Scientist: The target is a transcriptional regulator from an unclassified Caulobacter, possibly just one domain of it: MPRRDDPGFDDDIVRFVVSDLRTVWALELLLLMKGAPDRVWTDVALTAELRANLGMVGEILKRLQTLGLAVCDGEGWAYRAANAELDALCARTEGAYRQKPFAMISLIGRGHDALRDLADAFRLKGKEP

The starting binder is a nanobody, numbered sequentially along its chain: QVQLQESGGGLVQAGGSLRLSCAASGHTSGTYVVGWFRQAPGKEREFVGAIIVLLGITSYADSVKDRFTISRDNAKNTVYLEMNNLKPEDTAVYYCAALELEDVDGPRVPGYTYWGQGTQVTVSS

Co-folded model of the target and the binder:
Amino acid sequence: MPRRDDPGFDDDIVRFVVSDLRTVWALELLLLMKGAPDRVWTDVALTAELRANLGMVGEILKRLQTLGLAVCDGEGWAYRAANAELDALCARTEGAYRQKPFAMISLIGRGHDALRDLADAFRLKGKEP
Amino acid sequence: QVQLQESGGGLVQAGGSLRLSCAASGHTSGTYVVGWFRQAPGKEREFVGAIIVLLGITSYADSVKDRFTISRDNAKNTVYLEMNNLKPEDTAVYYCAALELEDVDGPRVPGYTYWGQGTQVTVSS
């Protein structure tokens, strides 16, 4: 049973976000596209939505495609899971993220205490005097 | 570089409501979290709540849950803290802060934290 500082995510979700997605940006882009399943996105539109740069978005999209989570038809990108099991994993991951978002951010950044210690993170390395 | 400016503080009676604004300007690229913090005289700064800007996912400290709401207006690059049913213990200087998340290889949530100047909220009994 997880302890109070353990986020309590299922092992397959942990492997998915840590080993496969690897960044909060990849998780965010995946969930943005999954939330609009009928929309086809240009990389420029995704870049604008994430307020990111085109190179980063392109690398994330290729990773999602390799994982079987996104398709490109030459004009744009859309969420498409390669199979029902992967689609279910994405849905469970979304649920876990929405329930404990800062625990998941911390997990991906390889820390366990981001939600509990968000104020402490701001004290350690910000622009504080 | 992100620059943050809080506004909307003031004096309010217990049970009243107030809405704070955190306007962001400058560099806004990347996924980031905007958090609200407060500091009463003689106390340590404490977390109030935060929003993940892209997906609108919010989280709150237990002491303000169900009384405070964080929302955003992407067109104005502004995050709001709507405070309802205010109590004297909510009296504090309120700060917004932006946390940028780094791609790949961050040991925690690495990036720069940017703070606003703060706005005073005083709740009279």
């Amino acid at each position: 049973m997880p302890r109070r500082d353990d986020p309590g995510f299922d092992d397959d979700i942990v492997r998915f976000v840590v080993s496969d997605l690897r960044t909060v940006w990849a998780l965010e882009l995946l969930l943005l596209m999954k939330g609009a399943p009928d929309r086809v996105w240009t990389d420029v539109a995704l870049t604008a939505e994430l307020r990111a740069n085109l190179g980063m978005v392109g690398e994330i999209l290729k990773r999602l495609q390799t994982l079987g989570l996104a398709v490109c038809d030459g004009e744009g990108w859309a969420y498409r899971a390669a199979n029902a099991e992967l689609d279910a994993l994405c849905a469970r991951t979304e649920g876990a993220y929405r329930q404990k978002p800062f625990a998941m951010i911390s997990l991906i950044g390889r820390g366990h205490d981001a939600l509990r210690d968000l104020a402490d993170a701001f004290r350690l390395k910000g622009k504080e005097p | 570089q992100v620059q943050l400016q809080e506004s909307g503080g003031g004096l309010v009676q217990a049970g009243g409501s107030l809405r704070l604004s955190c306007a962001a300007s400058g560099h806004t690229s990347g996924t980031y979290v905007v958090g609200w913090f407060r500091q009463a005289p003689g106390k340590e700064r404490e977390f109030v709540g935060a929003i993940i800007v892209l997906l609108g996912i919010t989280s709150y400290a237990d002491s303000v849950k169900d009384r405070f709401t964080i929302s955003r207006d992407n067109a104005k690059n502004t995050v709001y803290l709507e405070m309802n049913n205010l109590k004297p213990e909510d009296t504090a200087v309120y700060y917004c802060a932006a946390l940028e998340l780094e791609d790949v290889d961050g040991p925690r949530v690495p990036g720069y934290t940017y703070w606003g100047q703060g706005t005073q909220v005083t709740v009279s009994s």

Colleague: All structures and outcomes here are computed, and none is confirmed by experiment.

Scientist: The first step changes the binder's CDR3: D to M at position 103 and D to T at position 105. What happens?

Colleague: The pair outperforms the start in silico and becomes the current lead. D103 hydrogen-bonded to target T23. M103 instead lies against target W25, A52 and M56, with a backbone hydrogen bond to N53, while T105 newly reaches M56. Uncharged side chains may suit this largely nonpolar patch, though neither swap is isolated.

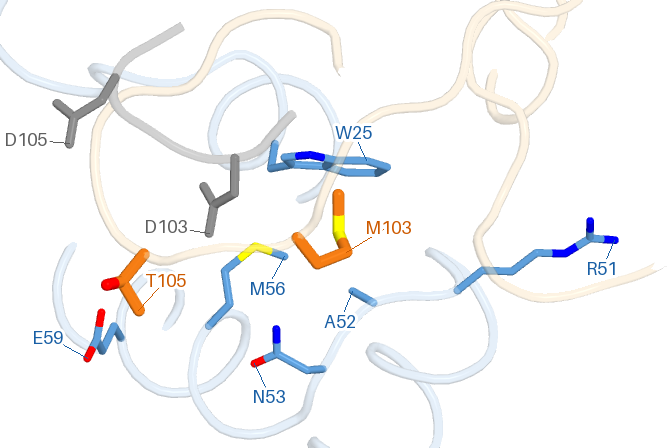
D to M at position 103 and D to T at position 105, with the old binder overlaid on the new pose, old side chains gray, new ones orange, and target residues including W25, N53 and M56 blue. Each close-up shows one of several predicted models, with close polar atoms joined by dashes; the text goes by what most predictions agree on, which may be fewer bonds.

Scientist: What about L to N at position 55 in CDR2, with P to Q at position 107 in CDR3?

Colleague: That underperforms badly in silico. L55 nestled against target E28, L31 and L32, while P107 had no stable contact. The variant cannot be placed reliably, so lost hydrophobic packing and a loosened loop are only guesses.

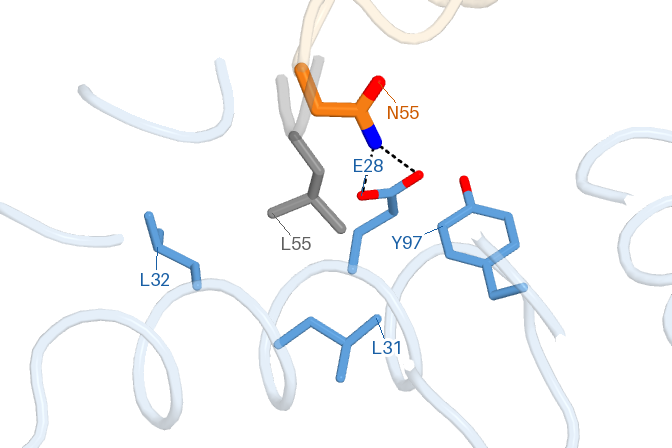
L to N at position 55, with target E28, L31, L32 and Y97.

Scientist: And S to F at position 59 in CDR2, plus A to F at position 98 in CDR3?

Colleague: It underperforms by a wide margin in silico. F59 meets target P101 and F102 just as serine did, and F98 loses alanine's faint contact with F122. The binder shifts, and its Y32 leaves target V24, E28 and Y97. The added bulk may be hard to accommodate.

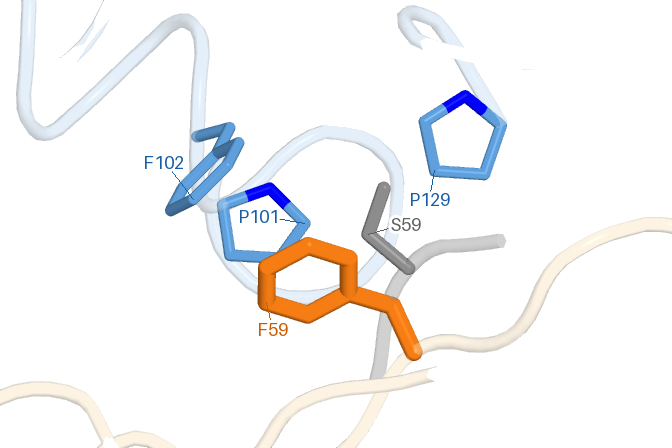
S to F at position 59, with target P101, F102 and P129.

Scientist: Next is G to V at position 35 in CDR1, with T to R at position 58 in CDR2.

Colleague: In silico, this heavily underperforms the current lead. V35 reaches target L118 and F122, where glycine only grazed F122, and R58 loses threonine's slight contact with R98. The pose moves, separating binder Y32 from target V24, Y97 and I105. A local gain can evidently cost contacts elsewhere.

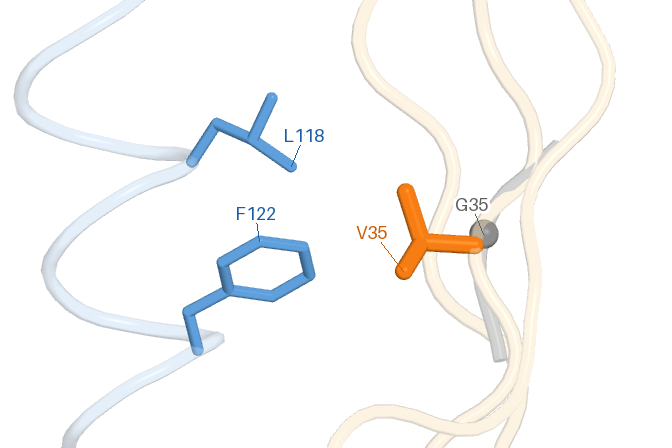
G to V at position 35, with target L118 and F122.

Scientist: How about I to Y at position 57 in CDR2, and Y to E at position 112 in CDR3?

Colleague: They underperform in silico. I57 rested on target Y97, R98 and P101. Tyrosine adds a hydrogen bond to E94 but gives up P101, and binder I52 and S59 also lose contacts. Position 112 has no lasting contact either way. The new bond may not repay the lost packing.

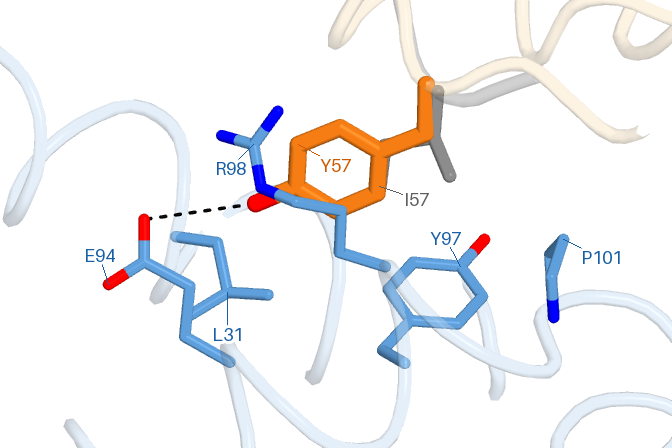
I to Y at position 57, with target E94, Y97, R98 and P101.

Scientist: Suppose we take I to L at position 57, with L to S at position 101 in CDR3?

Colleague: The result underperforms sharply in silico. L57 keeps isoleucine's partners, but S101 only brushes target W25, against which leucine packed. The pose shifts and binder Y32 loses contacts. I suspect the small, polar serine, though the pair cannot prove it.

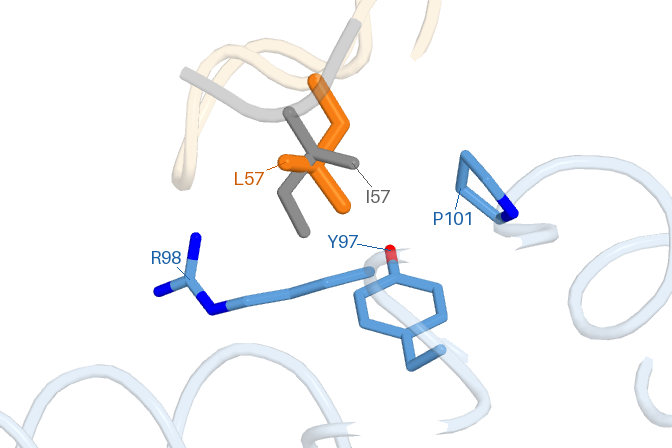
I to L at position 57, with target Y97, R98 and P101.

Scientist: What does L to N at position 101 do alone?

Colleague: It too underperforms greatly in silico. Asparagine still meets target W25, but the binder moves and its M103 leaves target A52 and M56. Leucine's nonpolar side chain probably helps seat the loop.

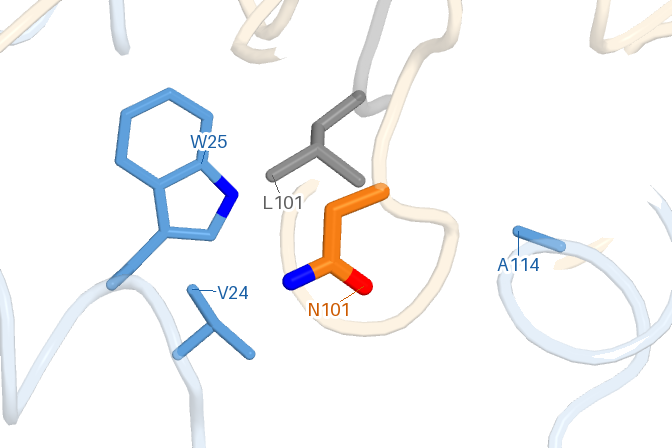
L to N at position 101, with target V24, W25 and A114.

Scientist: And G to S at position 111, in CDR3?

Colleague: It roughly ties with the current lead in silico and is not kept. Glycine had no stable contact, and serine just skims target A114. Binder T28 and S29 pick up target R51, with no evident benefit.

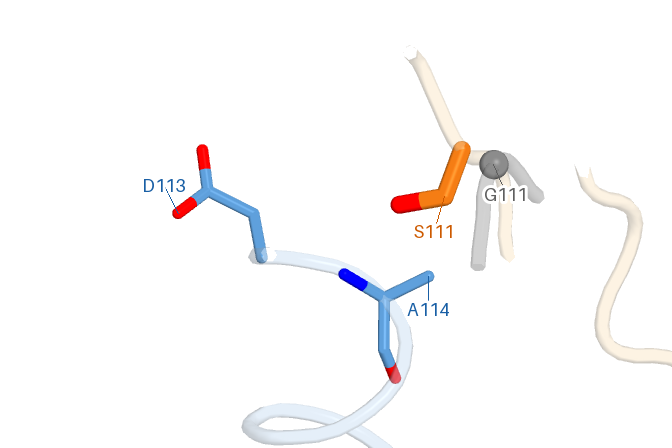
G to S at position 111, with target D113 and A114.

Scientist: Now V to D at position 33 in CDR1, with I to M at position 57.

Colleague: This step underperforms severely in silico. V33 sat against target F102 and F122. In the different pose that results, D33 lies near target E28, a like charge, and M57 keeps only R98 of isoleucine's partners. Lost hydrophobic contact and repulsion could both contribute.

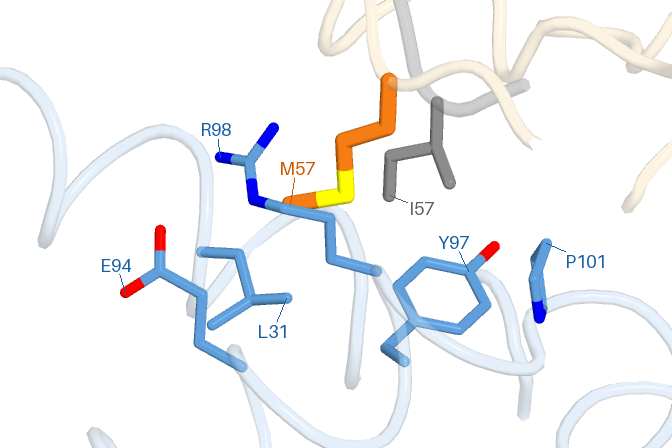
I to M at position 57, with target Y97, R98 and P101.

Scientist: What comes of I to F at position 52 in CDR2, and A to S at position 97, at the base of CDR3?

Colleague: Together they outperform the current lead in silico, and both are carried forward. I52 touched target Y97, whereas F52 spreads over P101, F102 and I105. S97 drops alanine's contact with target F122. Binder F47 gains target F102 as V33 loses it. The ring plausibly fills this hydrophobic surface better, though the credit belongs to the pair.

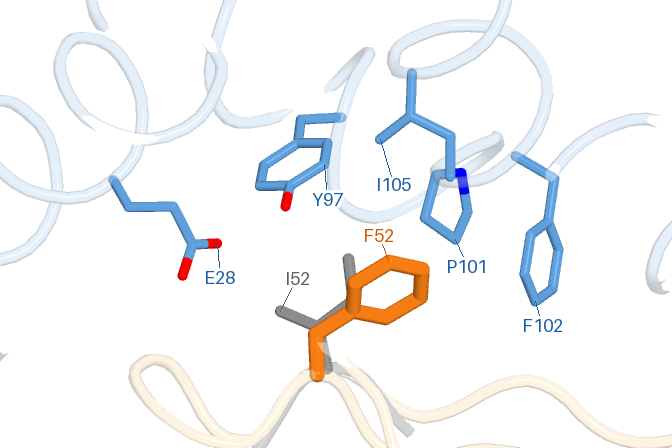
I to F at position 52, with target Y97, P101, F102 and I105.

Scientist: On that design, what about L to D at position 101?

Colleague: In silico it underperforms by a long way. Leucine lay against target W25 and L115, while aspartate hardly reaches W25. The pose shifts, and binder Y32 and L54 lose contacts. A charge is probably costly among these nonpolar neighbors.

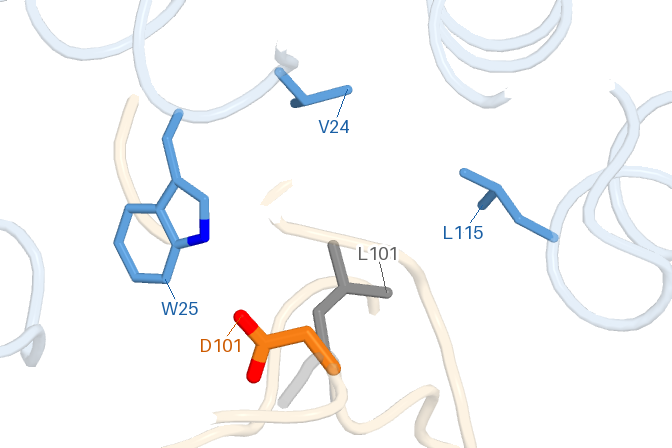
L to D at position 101, with target V24, W25 and L115.

Scientist: And Y to L at position 32, in CDR1?

Colleague: This swap outperforms the current lead in silico and joins it. Tyrosine contacted target V24, E28 and I105 and hydrogen-bonded to Y97. Leucine gives up the bond, keeps the rest and adds W25. Binder V33, F52 and L101 also gain target F102, Y97 and V24, respectively. The smaller side chain may let its neighbors settle closer.

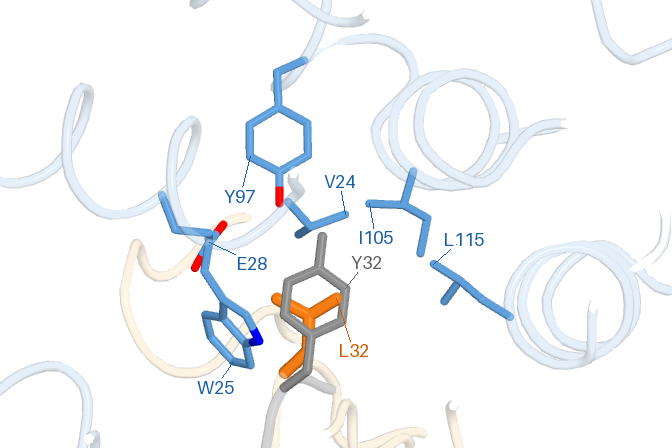
Y to L at position 32, with target V24, W25, E28, Y97 and I105.

Scientist: Next, two CDR3 swaps: L to P at position 101 and Y to P at position 112.

Colleague: They underperform dramatically in silico. L101 met target V24, W25 and L115, and Y112 grazed L118, but neither proline holds a contact. Binder L32 and F52 lose some packing too. Proline's constrained backbone may distort the loop, besides removing the leucine.

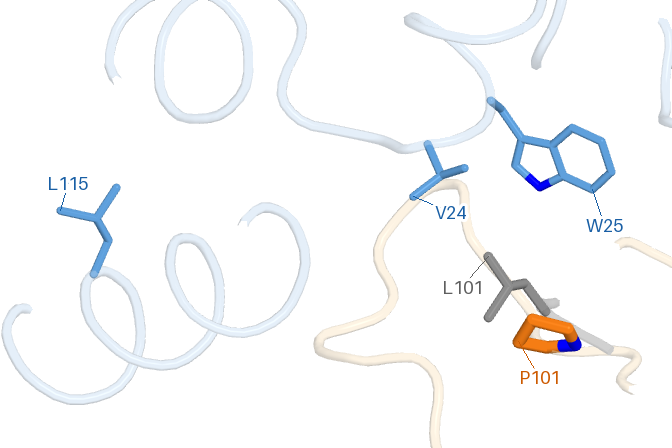
L to P at position 101, with target V24, W25 and L115.

Scientist: How do L to W at position 54 in CDR2 and R to L at position 108 in CDR3 fare?

Colleague: The combination underperforms in silico. L54 fitted among target E28, L32, E49 and L50. Tryptophan gains W25 and a hydrogen bond to the L50 backbone, but loses L32 and E49. L108 meets target H112, replacing faint contacts with G111 and D113, and binder M103 loses its bond to N53. The large ring may fit less well.

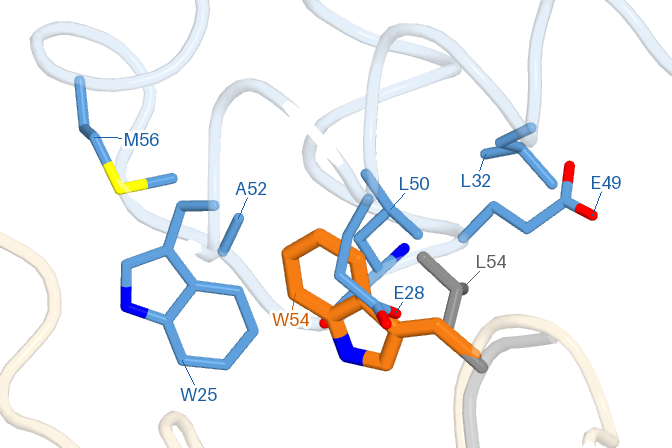
L to W at position 54, with target W25, E28, L32, E49 and L50.

Scientist: What about M to E at position 103 and V to I at position 104, both in CDR3?

Colleague: They are about level with the current lead in silico, so it stays unchanged. E103 hydrogen-bonds to target N53 and keeps M56, but loses methionine's W25 and A52. I104, like valine, makes only glancing contact. Binder T105 loses its contacts while G30 and F37 gain some. Methionine therefore seems replaceable, even by an acid.

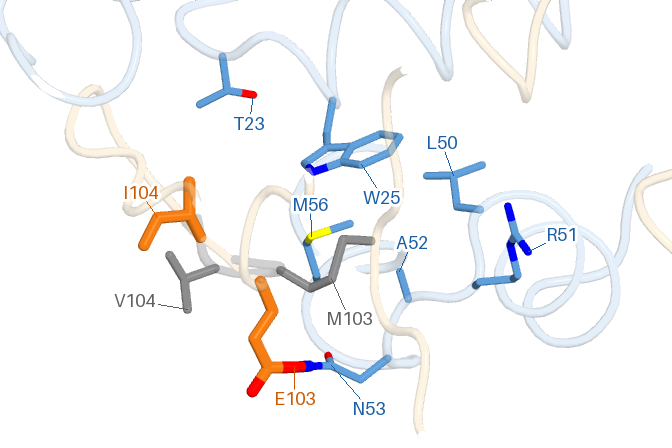
M to E at position 103 and V to I at position 104, with target T23, W25, N53 and M56.

Scientist: And L to D at position 101 combined with R to L at position 108?

Colleague: That underperforms in silico. D101 hydrogen-bonds to target W25 but lacks leucine's contacts with V24 and L115, and L108 moves to target S106. In the shifted pose, binder L99 leaves target L118 and F122. The contacts do not explain why this drop is milder than with aspartate alone on the earlier design.

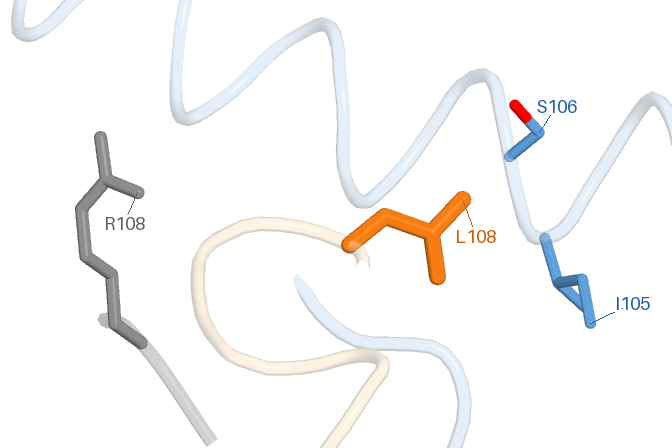
R to L at position 108, with the old binder overlaid on the new pose, beside target I105 and S106.

Scientist: What about L to Y at position 54 with S to F at position 59?

Colleague: In silico, the pair underperforms the current lead. Like tryptophan, Y54 gains target W25 and a bond to the L50 backbone while losing L32, and it also leaves E28. F59 keeps serine's partners, target F102 and P129, but binder A50 and I57 lose contacts. Again, extra bulk seems to disturb existing packing.

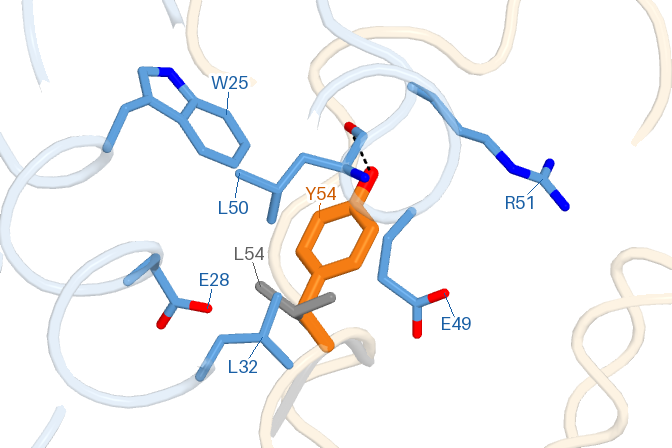
L to Y at position 54, with target W25, E28, L32, E49 and L50.

Scientist: Which design comes out best overall?

Colleague: The one carrying L32, F52, S97, M103 and T105. It far outperforms the start in silico, with a confidently predicted interface. Its sequence is: QVQLQESGGGLVQAGGSLRLSCAASGHTSGTLVVGWFRQAPGKEREFVGAIFVLLGITSYADSVKDRFTISRDNAKNTVYLEMNNLKPEDTAVYYCSALELEMVTGPRVPGYTYWGQGTQVTVSS

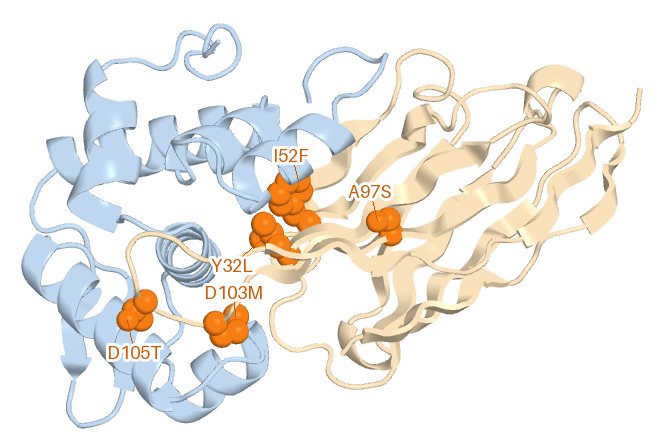
The final complex, with the target pale blue, the binder pale orange and side chains that differ from the start as orange spheres.

Scientist: So what does this target want from a binder?

Colleague: The predictions favor well-fitted hydrophobic side chains. Binder L32 and L101 cover target V24 and W25, and both preferences have support from single swaps. Evidence from paired swaps favors F52 and I57 around target Y97 and P101, leucines at 54 and 55 beside target E28 and L32, and V33 against target F102 and F122. Binder F37, F47 and L99 also cover F122, though they are never varied. M103 and T105 sit against target M56, where there seems to be more latitude.

The predictions disfavor polar, charged or proline replacements at binder position 101. Less certainly, they argue against an acid at 33, asparagine at 55, aromatic rings at 54, 57, 59 or 98, and added bulk at 35. Here, preserving the surrounding packing appears to matter more than adding a hydrogen bond.